# Editing a nanobody against a Gordonia DUF3263 protein

The target is a DUF3263 domain-containing protein from Gordonia.

Target sequence: MNDATELVAYAESWYRYGGGDPDDILVRFGLTEVAYFTRLREALSTDTTLDPAVRDAIDEVASRRIDAGPGHAMPA

Starting nanobody, numbered sequentially along the chain: QVQLVESGGGLVQAGGSLRLSCAASGSTFGILLMGWYRQAPGKQRELVAAIMDDGDTLYADSVKGRFTISRDNAKNTVYLQMNSLKPGDTAVYYCNLFQEVGGRFYSYWGQGTQVTVSS

Modelled complex:
């Protein structure tokens, strides 16, 4: 189940460190990297509980992850 | 690109200790974190411990107080000291490196090292 609260809680743990490993996101949420961060931004747009500075920092990371696209390493 | 080489796994009796090592080589700029995940048969891979670029650490609740992650920056090597091992710690342990370079994010994994804890 991909509750908006769970998506935000995960981001609170990882936003300072790039937002989360794409494989971990897939395992936890069943979401692709882009899908997770897209839904995260939707959740943040209606969230009133986070410190505005933290919310903005999470949103910035989410935006960077969406814009970066598929850049994760492939086994050589 | 980055290569990760794990070592230190093996068979140990419950209550015992092991120390895992993971050496990173290649393009090691922009590292955000290095860490250890584990996967037991029939289970999903789970985070065990991570050490961030700023030195902060994160542990799974199930290993807190028993496992310690550390890093030797001169060798680009992370260690996982595993004490008071339990049969439930049996898994393949994978080293992970997460990196941002040029606005892109990369995740690298080692080949895995087996840890087996016998009762």
């Amino acid at each position: 189940m991909n509750d908006a609260t769970e998506l935000v809680a995960y981001a609170e743990s990882w936003y300072r460190y790039g937002g989360g490993d794409p494989d971990d996101i897939l395992v936890r949420f069943g979401l692709t990297e882009v899908a997770y961060f897209t839904r995260l931004r939707e959740a943040l747009s209606t969230d009133t509980t986070l410190d505005p500075a933290v919310r903005d920092a999470i949103d910035e990371v989410a935006s960077r992850r969406i814009d970066a696209g598929p850049g994760h390493a492939m086994p050589a | 690109q980055v290569q990760l080489v794990e070592s230190g796994g093996g068979l140990v009796q419950a209550g015992g200790s092991l120390r895992l090592s993971c050496a990173a080589s290649g393009s090691t700029f922009g590292i955000l974190l290095m860490g250890w995940y584990r996967q037991a048969p029939g289970k999903q891979r789970e985070l065990v411990a991570a050490i961030m670029d700023d030195g902060d650490t994160l542990y799974a609740d199930s290993v807190k107080g028993r496992f310690t992650i550390s890093r030797d920056n001169a060798k680009n090597t992370v260690y996982l000291q595993m004490n008071s091992l339990k049969p439930g710690d049996t898994a393949v342990y994978y080293c992970n490196l997460f990196q941002e370079v040029g606005g892109r994010f990369y995740s690298y994994w080692g080949q895995g090292t087996q840890v087996t804890v016998s009762s």

The structures and binding outcomes described here are all computed predictions, not measurements.

## Variant 1: S107->T

With S107->T in CDR3, predicted binding comes out weaker than for the incumbent, here the starting design. Serine hydrogen-bonds to the target's D21 and rests against P22. Threonine keeps the bond but leans on D21 instead of P22, and the binder's F105 loses the target's G18. Even an extra methyl group seems to disturb the fit.

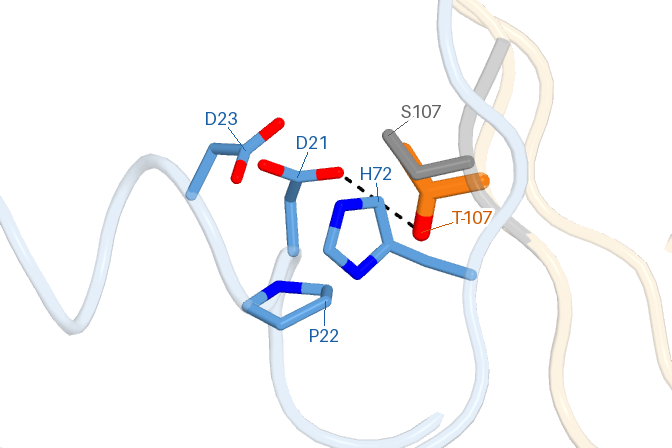
S107->T near target D21, P22 and D23, with the old side chain in gray, the new one in orange and target residues in blue. The close-ups each come from a single predicted structure, whose polar contacts are dashed; a bond that most other predictions lack is treated as absent in the text.

## Variant 2: D56->E

Checked in silico, D56->E in CDR2 looks like a wash, and the incumbent stays. Aspartate hydrogen-bonds to the target's Y17, whereas the longer glutamate only grazes it. That bond probably contributes little, as is common where water can stand in for either partner.

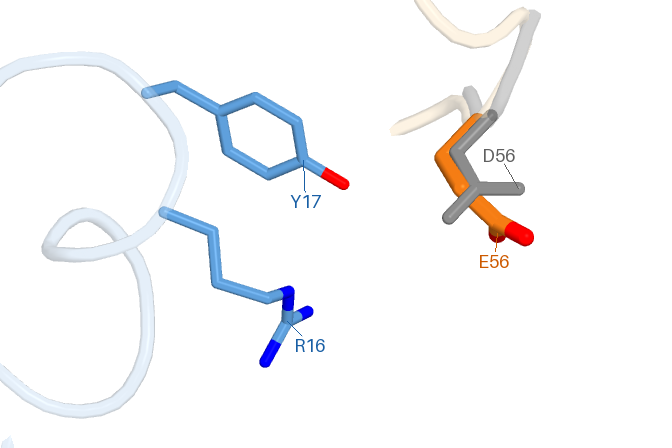
D56->E beside target R16 and Y17.

## Variant 3: L58->K

With the CDR2 edit L58->K, the modelled interaction is reinforced, and this variant becomes the incumbent. Leucine touches only the target's W14. Lysine lies along both W14 and Y17 and hydrogen-bonds to the backbone of the target's helical S13. Its long hydrocarbon stem can do leucine's job against the rings while its amine reaches a polar partner, which plausibly explains the gain.

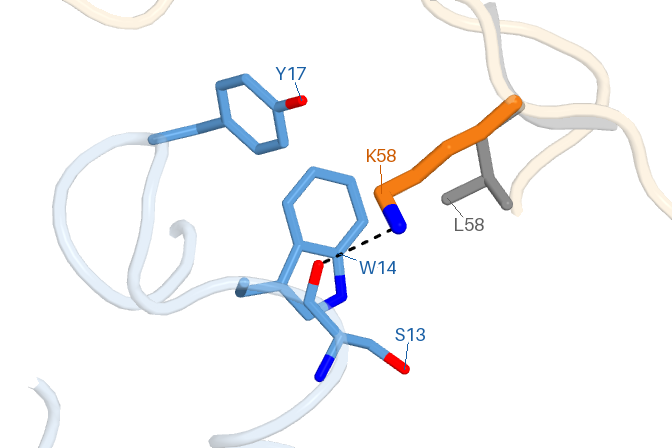
L58->K with target S13, W14 and Y17.

## Variant 4: A50->L

The takeaway for A50->L in CDR2 is that predicted binding deteriorates sharply, so the edit is dropped. Alanine has no lasting contact with the target, and leucine reaches its W14. However, the binder's K58 loses its bond to the S13 backbone, and framework Q44 comes away from the target's V27. Among these particular neighbours, the added bulk appears to unseat other parts of the interface.

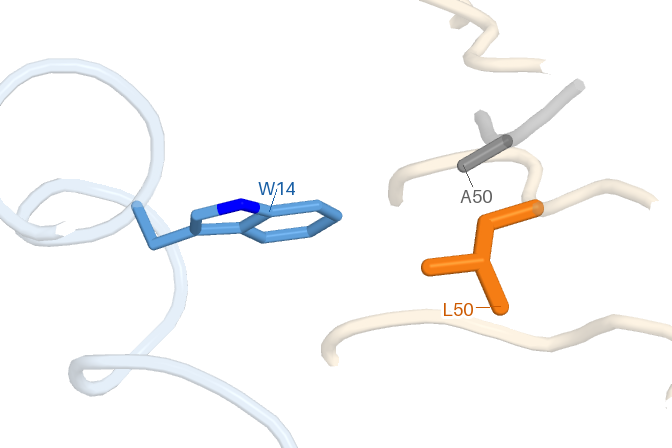
A50->L next to target W14.

## Variant 5: F105->Y

The F105->Y variant is predicted to engage the target about as strongly as the incumbent, which is retained. Either ring at this CDR3 position sits against the target's helical R65 and A68. Tyrosine gives up the target's G18 and gains a main-chain hydrogen bond with H72, while the salt bridge from binder E100 to target R64 disappears. These changes may cancel, or none may matter much.

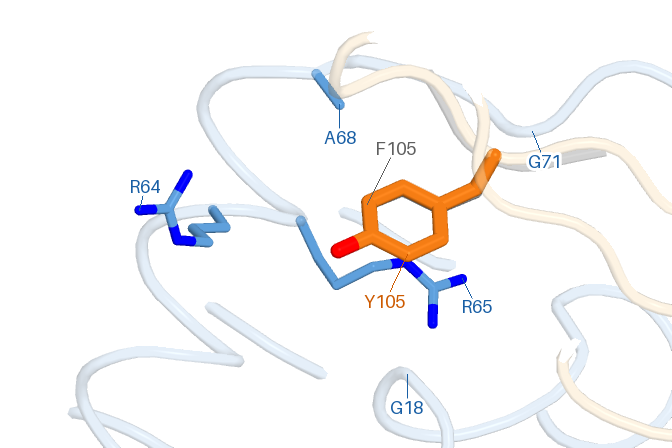
F105->Y among target G18, R64, R65 and A68.

## Variant 6: Y108->P

The binder bearing Y108->P in CDR3 is expected to hold the target less tightly than the incumbent does, and is set aside. Tyrosine contacts the target's A73, and proline finds no consistent partner. Target D21 trades its hydrogen bond with binder N96 for one with Y37, and binder Q44 and F105 lose V27 and G18, respectively. Proline restricts the backbone and lacks an amide hydrogen, so it may distort the base of the loop.

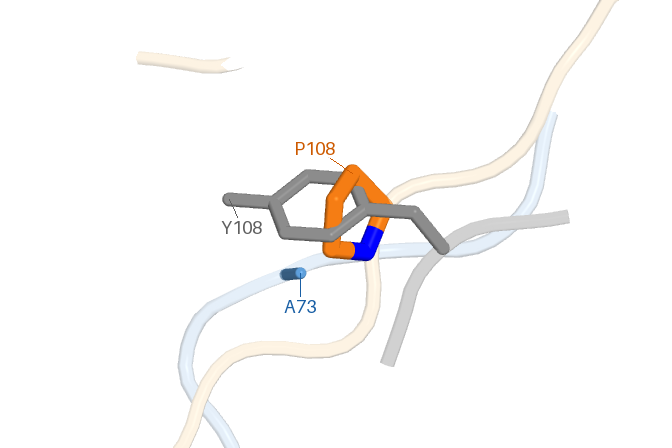
Y108->P near target A73.

## Variant 7: S107->M

With S107->M, computed binding comes out far weaker than for the incumbent, which stands. Methionine spreads over the target's D21, P22 and D23, and its main chain bonds with those of H72 and M74. But serine's hydrogen bond to D21 is gone, and D21 again switches from binder N96 to Y37. A bulky, nonpolar side chain is probably a poor neighbour for these carboxylates, however much surface it touches.

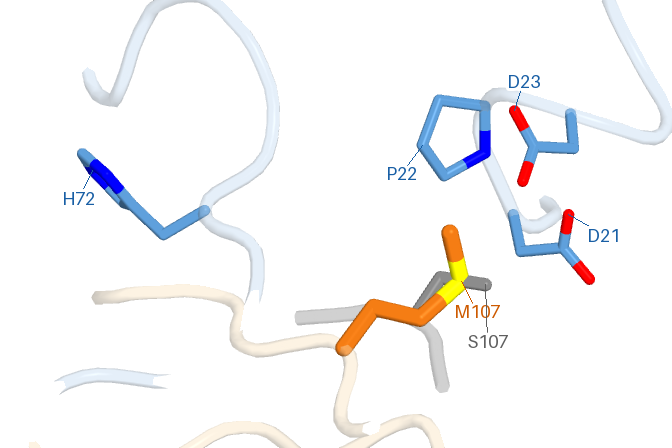
S107->M against target D21, P22, D23 and H72.

## Variant 8: F98->Y

In silico, F98->Y in CDR3 looks like a major downgrade, and it is not kept. Phenylalanine nestles against the target's G18, G20, D21 and P22, where glycines let a ring approach the backbone closely. The tyrosine variant cannot be placed reliably on the target, so its contacts are unknown. There may be no room for the hydroxyl, but that is conjecture.

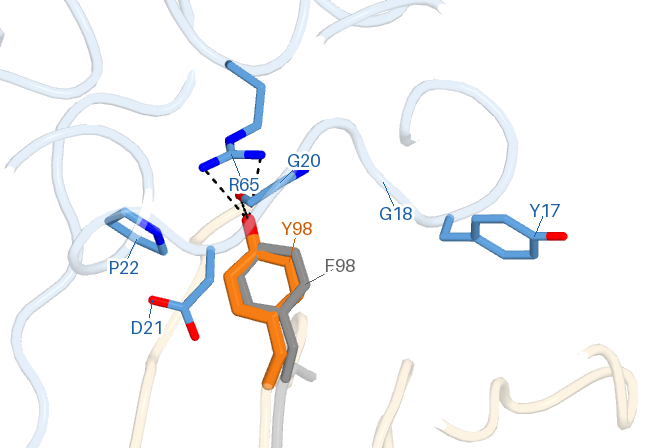
F98->Y with target G18, G20, D21 and P22.

## Variant 9: L33->Y

L33->Y in CDR1 strengthens the predicted interaction, and the incumbent now carries Y33 alongside K58. Leucine meets only the target's W14. Tyrosine contacts both W14 and Y17, and also hydrogen-bonds to the backbone of D21. The larger, flat side chain likely suits this aromatic patch because it can span from the helix to the adjoining loop.

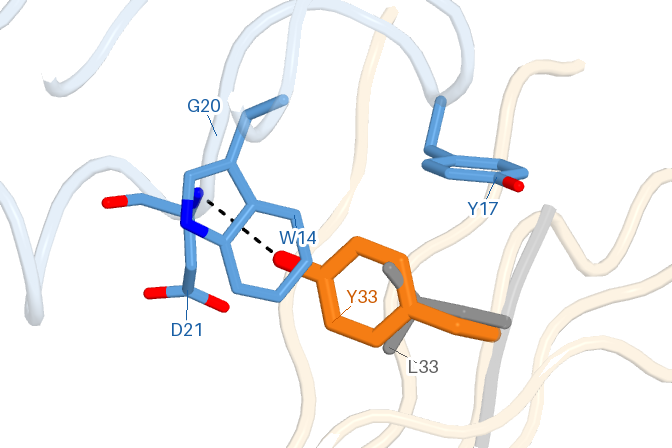
L33->Y with target W14, Y17 and D21.

## Variant 10: A50->L

For A50->L, this time alongside Y33, predicted binding improves, and the edit joins the incumbent. Where alanine makes no stable contact, leucine now fits against both W14 and Y17 of the target. The gain comes even though binder L32 leaves Y17, M52 leaves W14, and Y33 loses its bond to the D21 backbone.

The only sequence difference from variant 4 is at binder position 33, so that residue decides how L50 fares. Perhaps tyrosine seats the target's rings so that leucine fills a gap between the two proteins without prying them apart.

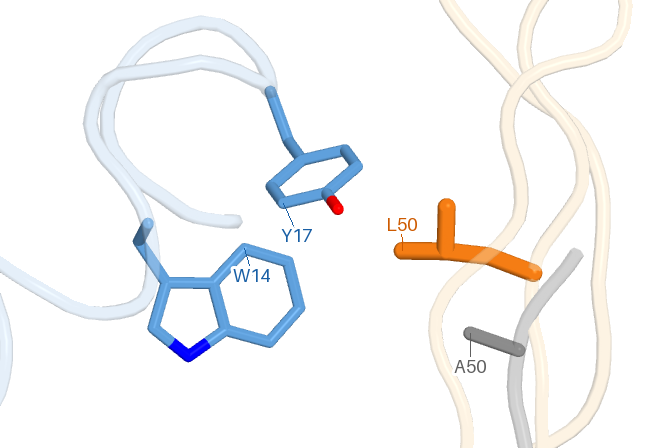
A50->L against target W14 and Y17.

## Variant 11: M52->L

The M52->L variant is modelled as engaging the target far less strongly than the incumbent, so methionine stays. Both side chains at this CDR2 position touch the target's Y17, but with leucine the binder's L50 and K58 lose that ring. Binder S107 gains a main-chain bond to target M74, evidently without compensating. Unbranched, flexible methionine may accommodate Y17 in a way that lets its neighbours share it.

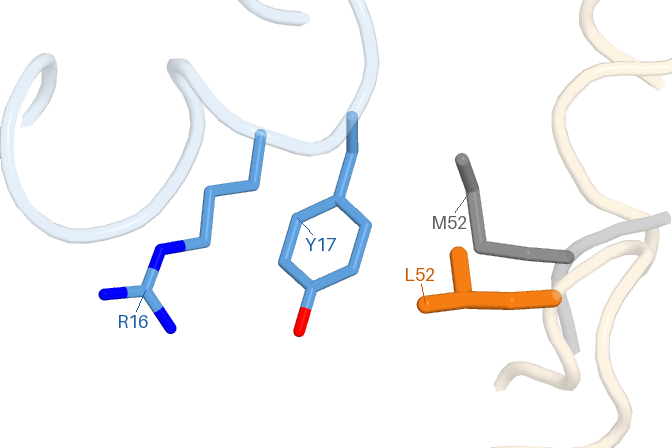
M52->L beside target R16 and Y17.

## Variant 12: S107->R

The binder bearing S107->R is predicted to grip the target less tightly than the incumbent does, and is discarded. Arginine replaces serine's hydrogen bond with salt bridges to the target's D21 and D23, keeps P22, and bonds to M74 through the main chain. The whole binder shifts, however. Its Y33 and Y37 bond to D21, while Y37 loses target D24, Q44 loses its bond to the V27 backbone, and L50 loses Y17. The charge is complementary, but making room for so long a side chain apparently costs more than it returns.

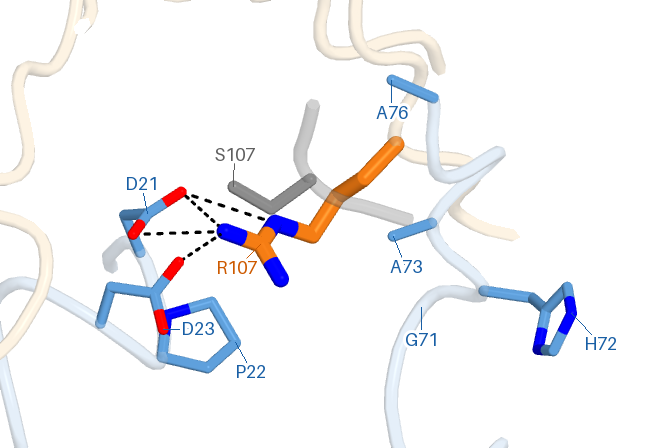
S107->R with target D21, P22 and D23.

## Variant 13: Y33->N

With Y33->N, predicted binding comes out weaker, leaving the incumbent in place. Asparagine keeps neither of tyrosine's contacts with target W14 and Y17, and the binder settles differently. CDR3 picks up contacts with the target's G18, G20 and R65, but binder Y37 leaves D24, and Q44 and K58 lose their bonds to the target backbone. The ring seems to help hold the whole interface in register.

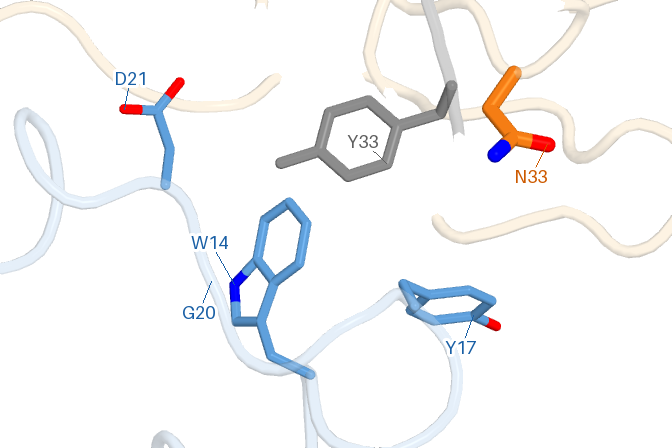
Y33->N near target W14 and Y17.

## Variant 14: Y33->S

Tested computationally, Y33->S looks like a severe downgrade, so tyrosine remains. Serine also fails to hold target W14 and Y17. Binder L32, M52 and D54 gain contacts with those rings, but L50 loses Y17, and Q44 and K58 lose hydrogen bonds to the target's V27 and S13. A small polar residue presumably leaves a gap that its neighbours cannot fill. The contacts do not show why serine fares worse than asparagine.

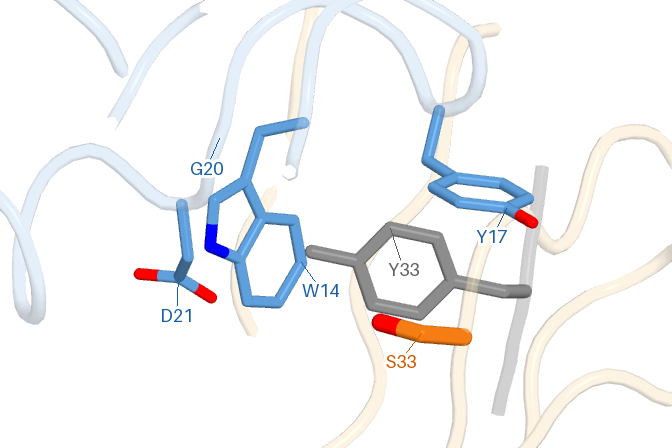
Y33->S near target W14 and Y17.

## Variant 15: G103->S

G103->S in CDR3 leaves the computed interaction essentially undisturbed, and the incumbent is unchanged. Glycine and serine both merely brush the target's A68. The position lies at the fringe of the interface, where a small side chain probably has little to gain or obstruct.

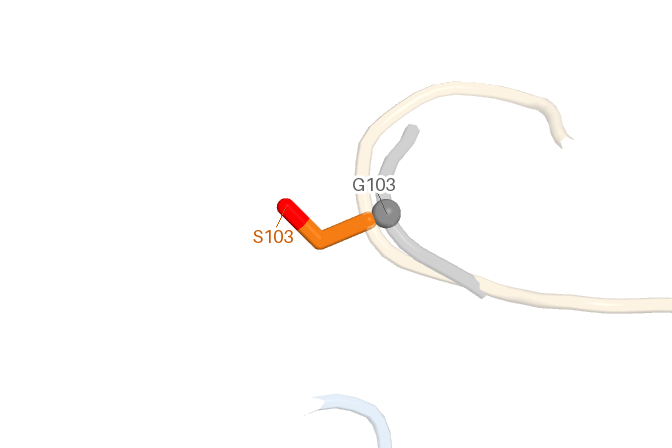
G103->S, with no target residue close enough to be drawn.

## Variant 16: S107->F

For S107->F, the prediction is that binding deteriorates badly, so serine is kept. Phenylalanine contacts the target's D21, P22, R65 and G71 and makes main-chain bonds with H72 and M74, but its ring cannot replace serine's hydrogen bond to D21. The binder's F98 also moves off D21 and P22 toward G18, as though displaced. Every larger residue tried here does worse than serine, and those with no polar group to offer D21 do worst.

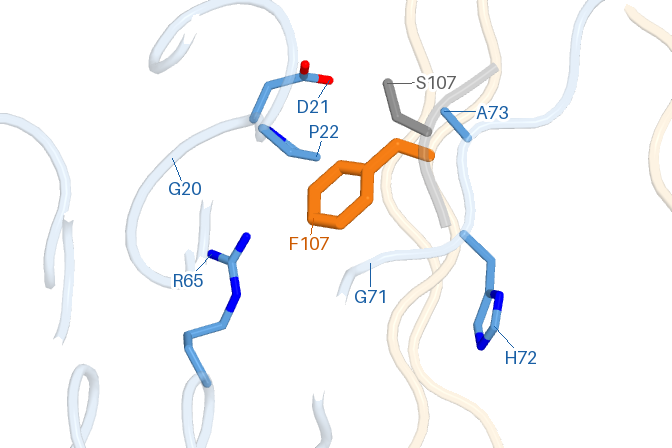
S107->F among target D21, P22, R65 and H72.

## Variant 17: F105->S

The F105->S variant is expected to engage the target about as strongly as the incumbent, and is not adopted. Phenylalanine lies against the target's R65 and A68, while serine keeps only R65 and hydrogen-bonds to it. Binder R104 gains a bond to the A68 backbone, and Y106 reaches target G71. The ring appears dispensable, perhaps because the loop can make up for it with other contacts.

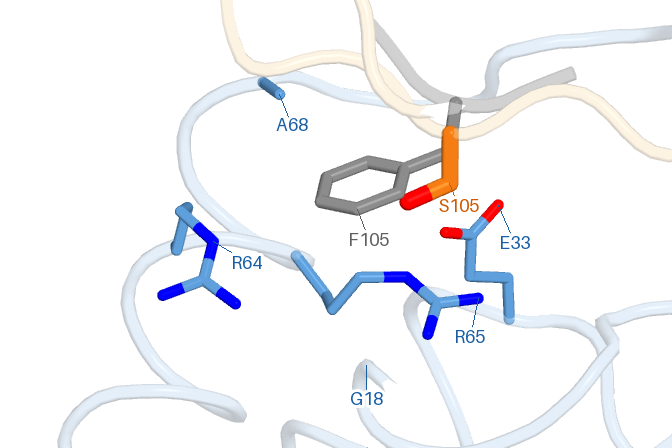
F105->S with target R65 and A68.

## The resulting design

The best design overall is variant 10, which carries L33->Y, A50->L and L58->K. It is predicted to bind far better than the starting nanobody, although confidence in its modelled interface is only moderate.

Final sequence: QVQLVESGGGLVQAGGSLRLSCAASGSTFGILYMGWYRQAPGKQRELVALIMDDGDTKYADSVKGRFTISRDNAKNTVYLQMNSLKPGDTAVYYCNLFQEVGGRFYSYWGQGTQVTVSS

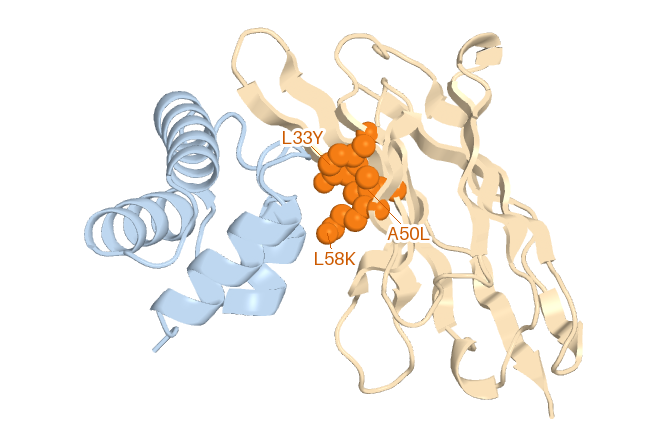
The whole final complex, with the target in pale blue, the binder in pale orange and the side chains that differ from the start as orange spheres.

## What this target wants

The predictions favor close, shared coverage of the target's W14 and Y17, where every gain arises. The preferred binder has a tyrosine at 33, a leucine at 50 provided that tyrosine is present, a flexible methionine at 52, and a lysine at 58 that lies along the rings and bonds to target S13. Small polar residues at 33 and leucine at 52 are best avoided.

Around the target's G20 to D23, the predictions favor leaving the fit alone: phenylalanine at binder 98 and a small hydrogen-bonding serine at 107, with N96 bonding to D21 and W109 to D23. They count against tyrosine at 98, proline at 108, and bulk at 107, especially nonpolar bulk. The framework contacts of binder Y37 and Q44 with target D24 and V27 were never edited directly, but losing them repeatedly accompanies weaker predicted binding.

Binder positions 56, 103 and 105 tolerate the edits tried without improving. Throughout, the models favor a new contact only when the rest of the interface stays largely seated.